# Substitutions in a minibinder designed against a bacterial alcohol dehydrogenase

The target is a bacterial alcohol dehydrogenase.

Target sequence: MATMRAACVERYGGPEVVQLREVEKPRPKQGELLIRVVNTTVNSADWRIRSLEVPRGYGTLMRLAMGFSKPRQPVLGSEISGVVEELGEGVEGFRVGDAVIAVAGMGMGAHAEFKVMSAAERVIAKPASLSFQEASALCFGGLTALHYLRARAKVKAGEKLLVIGASGAVGIAAIQLAREFGAEVTAVCSGGNAELVRSQGARHVIDYTREDLTARSEQYDVILDCVGSVEYGSVRPLLKQGGRLLRIVSSLAGQFTALFQGRLSGHRVISGVGTERTEDMRYLAELAAQGKYRPVIDSAFPLEGIRDAYTRVESKRKRGSVVLDVSPAPVHPRADGHIR

Starting binder sequence: SDDDKKEFIRALIAILKDFLANNPDADEELRKQIKITIKQLEDAIKNGDESLIDYMVEQNKGIGDIDDAEERVRSIIYAFFEYIYKKLQLEDN

All structures here are computer models, and effects on binding are predicted from their interfaces rather than measured.

## 1. Q33A + G48T + Y83F

This mutant is strongly disfavored by the calculation. In the starting design, binder Gln33 on helix 2 lies against target Leu64 and hydrogen-bonds to its backbone. Binder Tyr83 on helix 4 touches target Val273 and hydrogen-bonds to target Gln255, while the binder's loop residue Gly48 only grazes target Leu259.

Alanine and phenylalanine cannot make those side-chain hydrogen bonds, and threonine restricts a flexible backbone. The mutant cannot be placed reliably on the target, however, and the three effects cannot be separated.

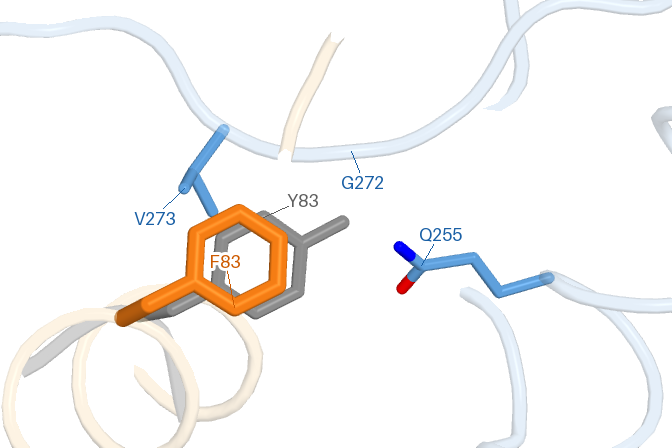
Y83F near target Gln255, Gly272 and Val273, with the old side chain in gray, the new one in orange and target residues in blue. The close-ups each come from a single predicted structure, whose polar contacts are dashed; the text counts only contacts that most of the models share.

## 2. E50K

The predicted effect of E50K is strongly negative. Binder Glu50 on helix 3 rests against target Leu259, which the lysine hardly reaches. The changes extend to the binder's C-terminal region: Lys87 and Asn93 lose hydrogen bonds to the backbones of target Ser250 and Ala169, respectively, and binder Leu90 trades target Phe140 for Val273. Binder Glu82 also approaches the like-charged target Glu276. The charge reversal may therefore shift how the whole binder sits.

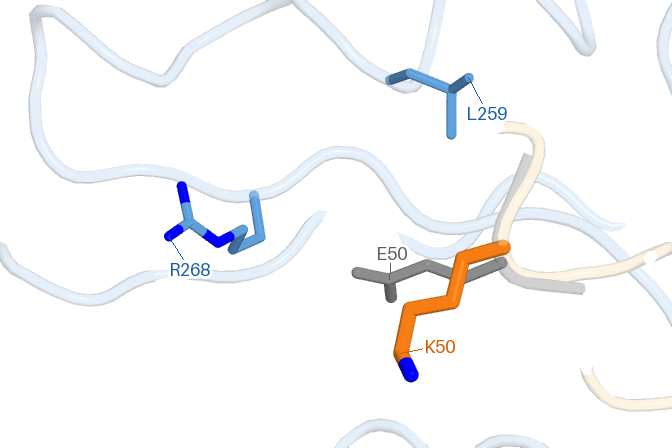
E50K with target Leu259 and Arg268.

## 3. I36V + F81E + K86E

Together, these substitutions are expected to hurt considerably. In the baseline, binder Ile36 and Phe81 cover target Leu61 and Leu64, with Phe81 also reaching target Ala65 and Met106. Binder Lys86 forms a salt bridge with target Glu276.

Valine shortens one hydrophobic contact, Glu81 brings a charge to a nonpolar patch, and Glu86 would face another acid. Any of these could contribute, but the modelled complex is too uncertain to show which does.

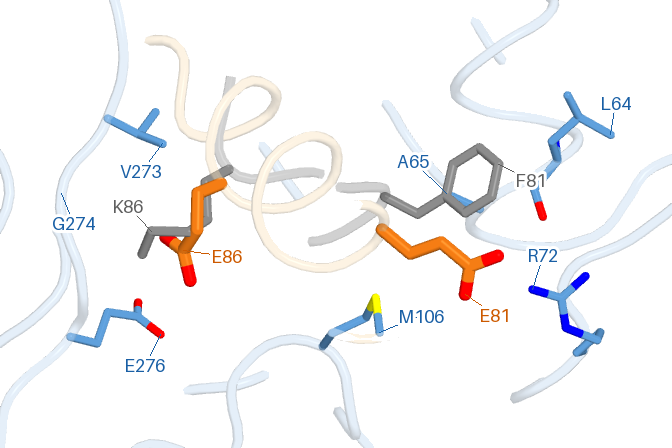
F81E and K86E with target residues including Leu64, Ala65, Met106 and Glu276.

## 4. D49E

D49E is predicted to be deleterious. Binder Asp49, in the loop before helix 3, hydrogen-bonds to target Gln255, whereas glutamate makes no persistent contact. Binder Lys87 also loses hydrogen bonds to target Ser250 and Gln255, and binder Tyr55 leaves target Thr275. Since the charge is unchanged, the likely problem is geometry: an extra methylene moves the carboxylate and makes it more mobile.

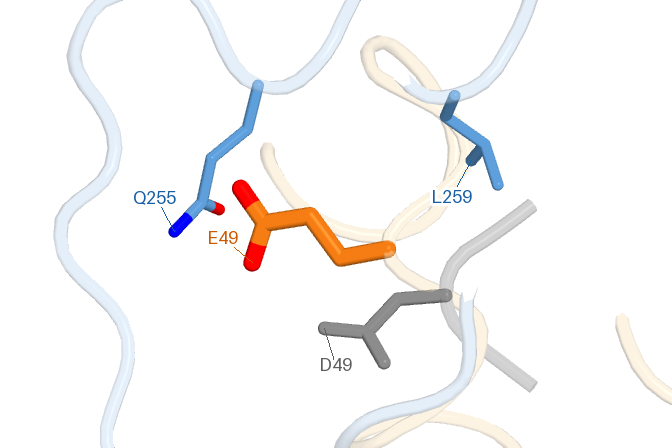
D49E beside target Gln255 and Leu259.

## 5. G48P + E50S + L88F

The calculation disfavors this combination by a wide margin. Binder Pro48 gains contact with target Phe256, but Ser50 retains little of the glutamate's contact with target Leu259.

On helix 4, binder Leu88 sits among target Val54, Tyr58 and Met62, and its backbone hydrogen-bonds to target Ser44. Phenylalanine keeps the hydrophobic partners and adds target Pro55, but loses that bond. The neighboring binder Lys87 switches its hydrogen bonding from target Ser250 to Tyr58. The larger ring may displace the end of the helix, although the other substitutions could equally be responsible.

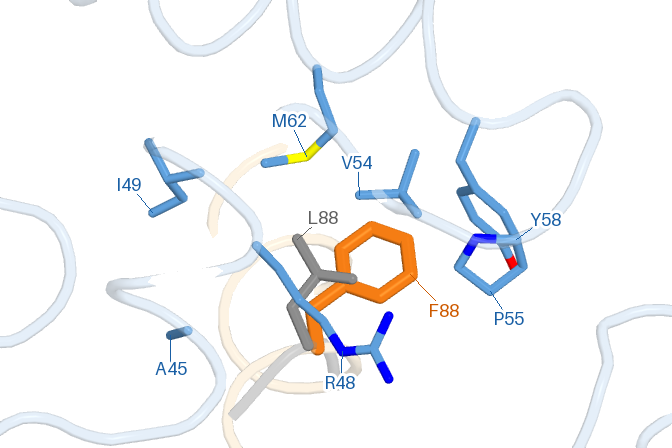
L88F among target residues including Val54, Pro55, Tyr58 and Met62.

## 6. I36Y

I36Y is expected to hurt binding. On binder helix 2, tyrosine touches the same target residues as isoleucine, Leu61 and Leu64, so the contacts do not explain the result. A compact aliphatic group may simply fit these leucines better than a flat ring with a polar tip.

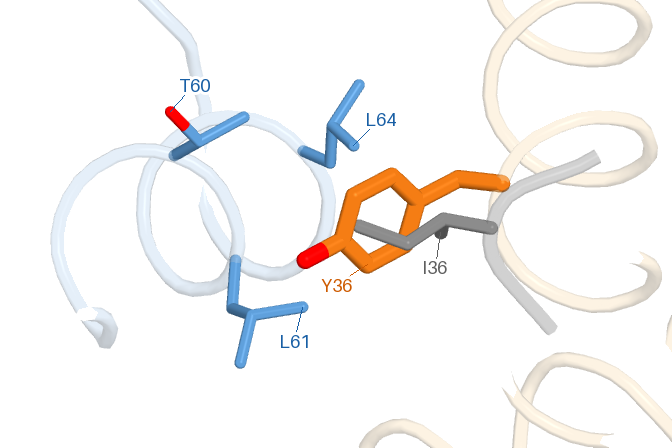
I36Y next to target Thr60, Leu61 and Leu64.

## 7. S75K

S75K is predicted to be beneficial, and the mutant becomes the baseline. Neither serine nor lysine at this position on binder helix 4 makes lasting contact with the target. Elsewhere, binder Gln59 gains a hydrogen bond to target Thr275 as binder Tyr55 loses touch with it, and binder Tyr83 and Lys87 give up their hydrogen bonds to target Gln255.

These exchanges do not clearly account for the gain. Lysine favors helices more than serine does, so an indirect effect through the binder's own structure is possible.

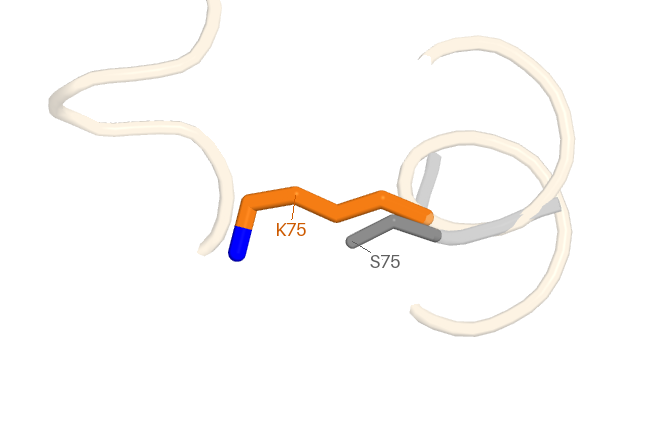
S75K, with no target residue near enough to be drawn.

## 8. E91A

For E91A, the predicted effect is large and negative. Binder Glu91, in the C-terminal tail, lies against target Pro55 and makes a backbone hydrogen bond to target Ser44. Alanine loses both interactions and instead contacts target Arg48, bonding to it through the backbone. The adjacent binder Asp92 loses its salt bridges with target Arg48 and Lys316.

New contacts from binder Ser51 and Tyr55 to target residues 273–275 evidently do not compensate. Position 91 may need a side chain long enough to reach target Pro55 and hold the tail in place.

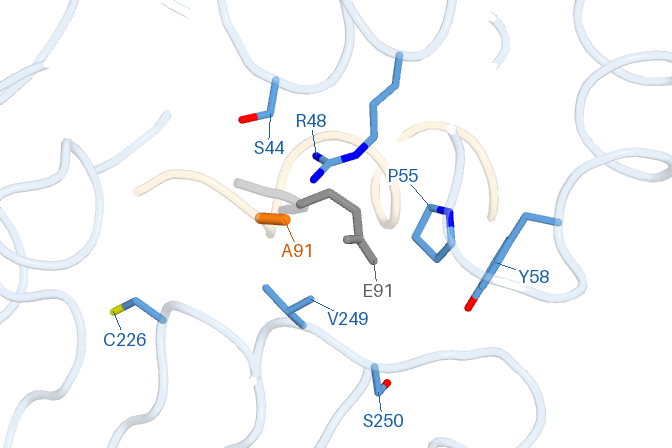
E91A with target residues including Ser44, Arg48, Pro55 and Tyr58.

## 9. I84V + L88Y + L90V

This mutant is predicted to be highly deleterious. All three positions are hydrophobic contacts on binder helix 4. In the baseline, Ile84 meets target Tyr58 and Leu61, Leu88 occupies the site around target Val54 and Met62, and Leu90 nestles against target Phe140, Thr144 and Ile248.

The valines remove bulk and are less suited to a helix, while tyrosine adds bulk and a hydroxyl. Poorer fit is plausible, but no dependable binding arrangement emerges and no single substitution can be blamed.

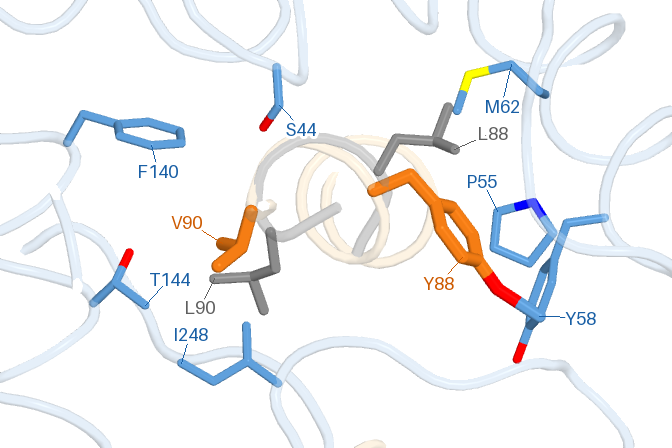
L88Y and L90V with target residues including Tyr58, Met62, Phe140, Thr144 and Ile248.

## 10. Y78W + E91M + D92N

The calculation favors this mutant, which replaces the baseline and retains Lys75. Binder Trp78 keeps the tyrosine's contact with target Met106 and extends to Gly107. Binder Met91 preserves the backbone bond to target Ser44 and the contact with Pro55, and also reaches target Tyr58.

Binder Asn92 gives up the aspartate's salt bridges, but hydrogen-bonds to target Arg48 and lies against target Trp47 and Lys316. Binder Leu88 gains contact with target Arg48 as well. Broader nonpolar contact may outweigh the lost charge pairs, though the benefit can be assigned only to the combination.

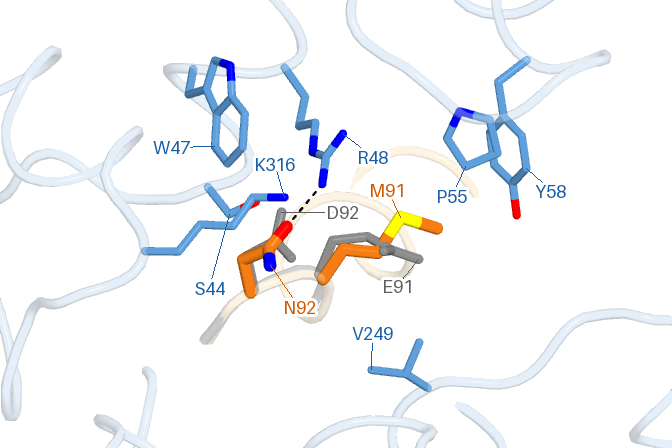
E91M and D92N with target residues including Trp47, Arg48, Pro55, Tyr58 and Lys316.

## 11. V57I + Y85K + L88F

A large deleterious effect is predicted for these substitutions. Binder Val57 on helix 3 has no regular target partner. Binder Tyr85, by contrast, fits among target Ala45, Ile49, Gly105 and Met106 and hydrogen-bonds to target Ser78.

Lysine would put a charge in that largely nonpolar pocket, while phenylalanine again enlarges binder position 88. Both are reasonable suspects, but the mutant's position on the target is unresolved and neither change is tested alone.

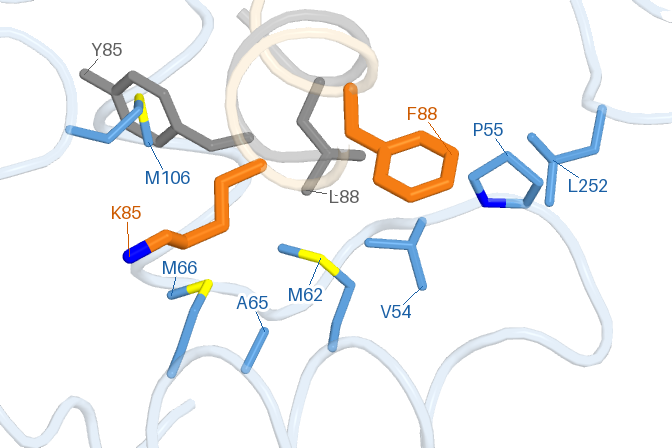
Y85K and L88F with target residues including Val54, Met62, Met66 and Met106.

## 12. L90F

L90F is expected to hurt substantially. The phenylalanine keeps the leucine's contacts with target Phe140, Thr144 and Ile248 and adds Val170 and Val249. However, the backbones of binder Leu88 and Met91 both lose their hydrogen bonds to target Ser44, with Leu88 bonding to target Arg48 instead. Binder Asn92 also leaves target Trp47.

The ring appears to gain its extra contacts by pushing the surrounding backbone out of position. Touching more of the target does not necessarily mean a better fit.

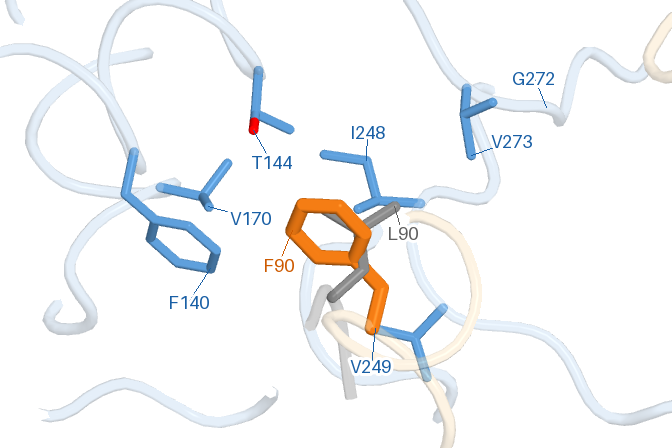
L90F among target residues including Phe140, Thr144, Val170, Ile248 and Val249.

## 13. E29K + F80Q + N93S

The predicted effect of this combination is negative. On binder helix 2, E29K turns a salt bridge with target Arg72 into a meeting of like charges. F80Q removes the binder's hydrophobic contact from that position to target Leu61. Binder Ser93 keeps most of the terminal asparagine's interactions, but not its hydrogen bond to the backbone of target Cys226.

Each substitution thus gives something up, and their shares are unknown. Added contacts from binder Tyr85, Lys87 and Leu88 apparently fail to offset the losses.

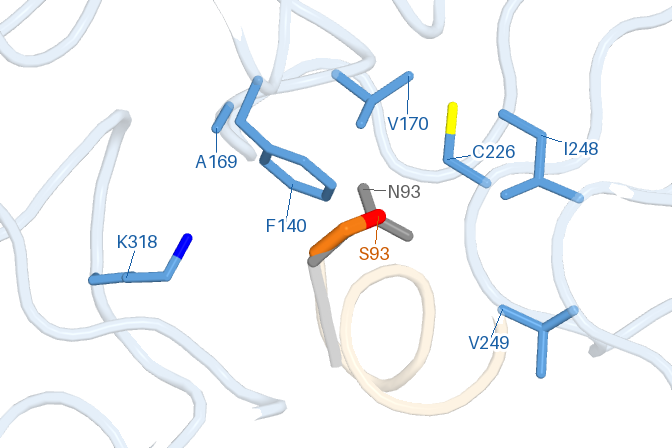
N93S with target residues including Phe140, Ala169, Val170, Cys226 and Lys318.

## 14. Y55H + Y85M + L90I

This mutant is heavily disfavored by the calculation. Binder Tyr55 on helix 3 touches target Val273, and histidine offers a smaller, more polar ring. Methionine at binder position 85 is hydrophobic but cannot reproduce the tyrosine's hydroxyl bond to target Ser78. Isoleucine at binder position 90 keeps leucine's size but branches closer to the backbone. With no trustworthy model of the complex, these remain possible explanations only.

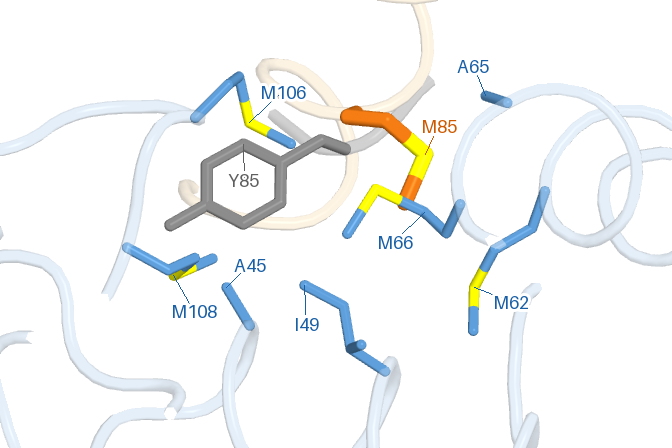
Y85M among target residues including Ala45, Ile49, Met66 and Met106.

## The final design and what the target favors

The best design is mutant 10, which carries S75K + Y78W + E91M + D92N. The calculation strongly favors it over the starting design, and its interface is modelled with confidence.

Final binder sequence: SDDDKKEFIRALIAILKDFLANNPDADEELRKQIKITIKQLEDAIKNGDESLIDYMVEQNKGIGDIDDAEERVRKIIWAFFEYIYKKLQLMNN

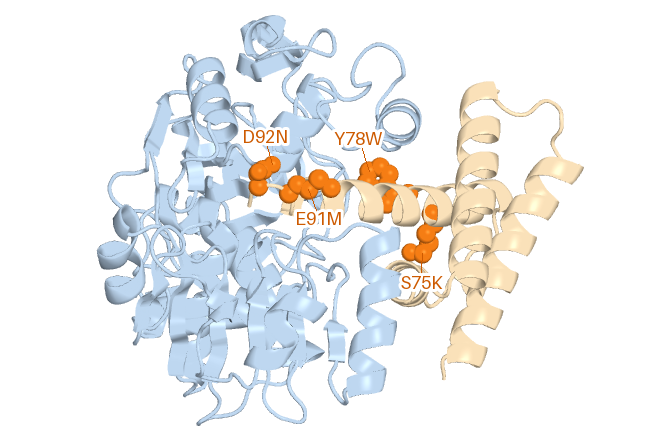
The final complex, with the target in pale blue, the binder in pale orange and the side chains that differ from the start as orange spheres.

Binder helix 4 and the tail carry most of the interface. The predictions favor hydrophobic side chains at binder Ile36, Phe80, Phe81 and Ile84, facing the target surface formed by Tyr58, Leu61, Leu64 and Ala65. They also favor keeping binder Tyr85, with its ring in a nonpolar pocket and its hydroxyl near target Ser78, and leucines at 88 and 90. Only for positions 36 and 90 does this rest on single substitutions.

In the tail, the predictions favor a long side chain at 91 and backbone hydrogen bonds to target Ser44. Binder Met91 and Asn92 are favored together with Trp78, and Lys75 is favored without direct contact. Among the binder's polar residues, Asp49 and Glu50 are preferred to the replacements tried. More tentatively, so are Glu29 opposite target Arg72, Lys86 opposite target Glu276, and Asn93 near target Cys226.

The predictions argue against aromatic rings at binder positions 36 and 90, alanine at 91, a longer acid at 49 and charge reversal at 50. On the weaker evidence of combined substitutions, they also discourage larger rings at 88 and charged side chains at 81 and 85.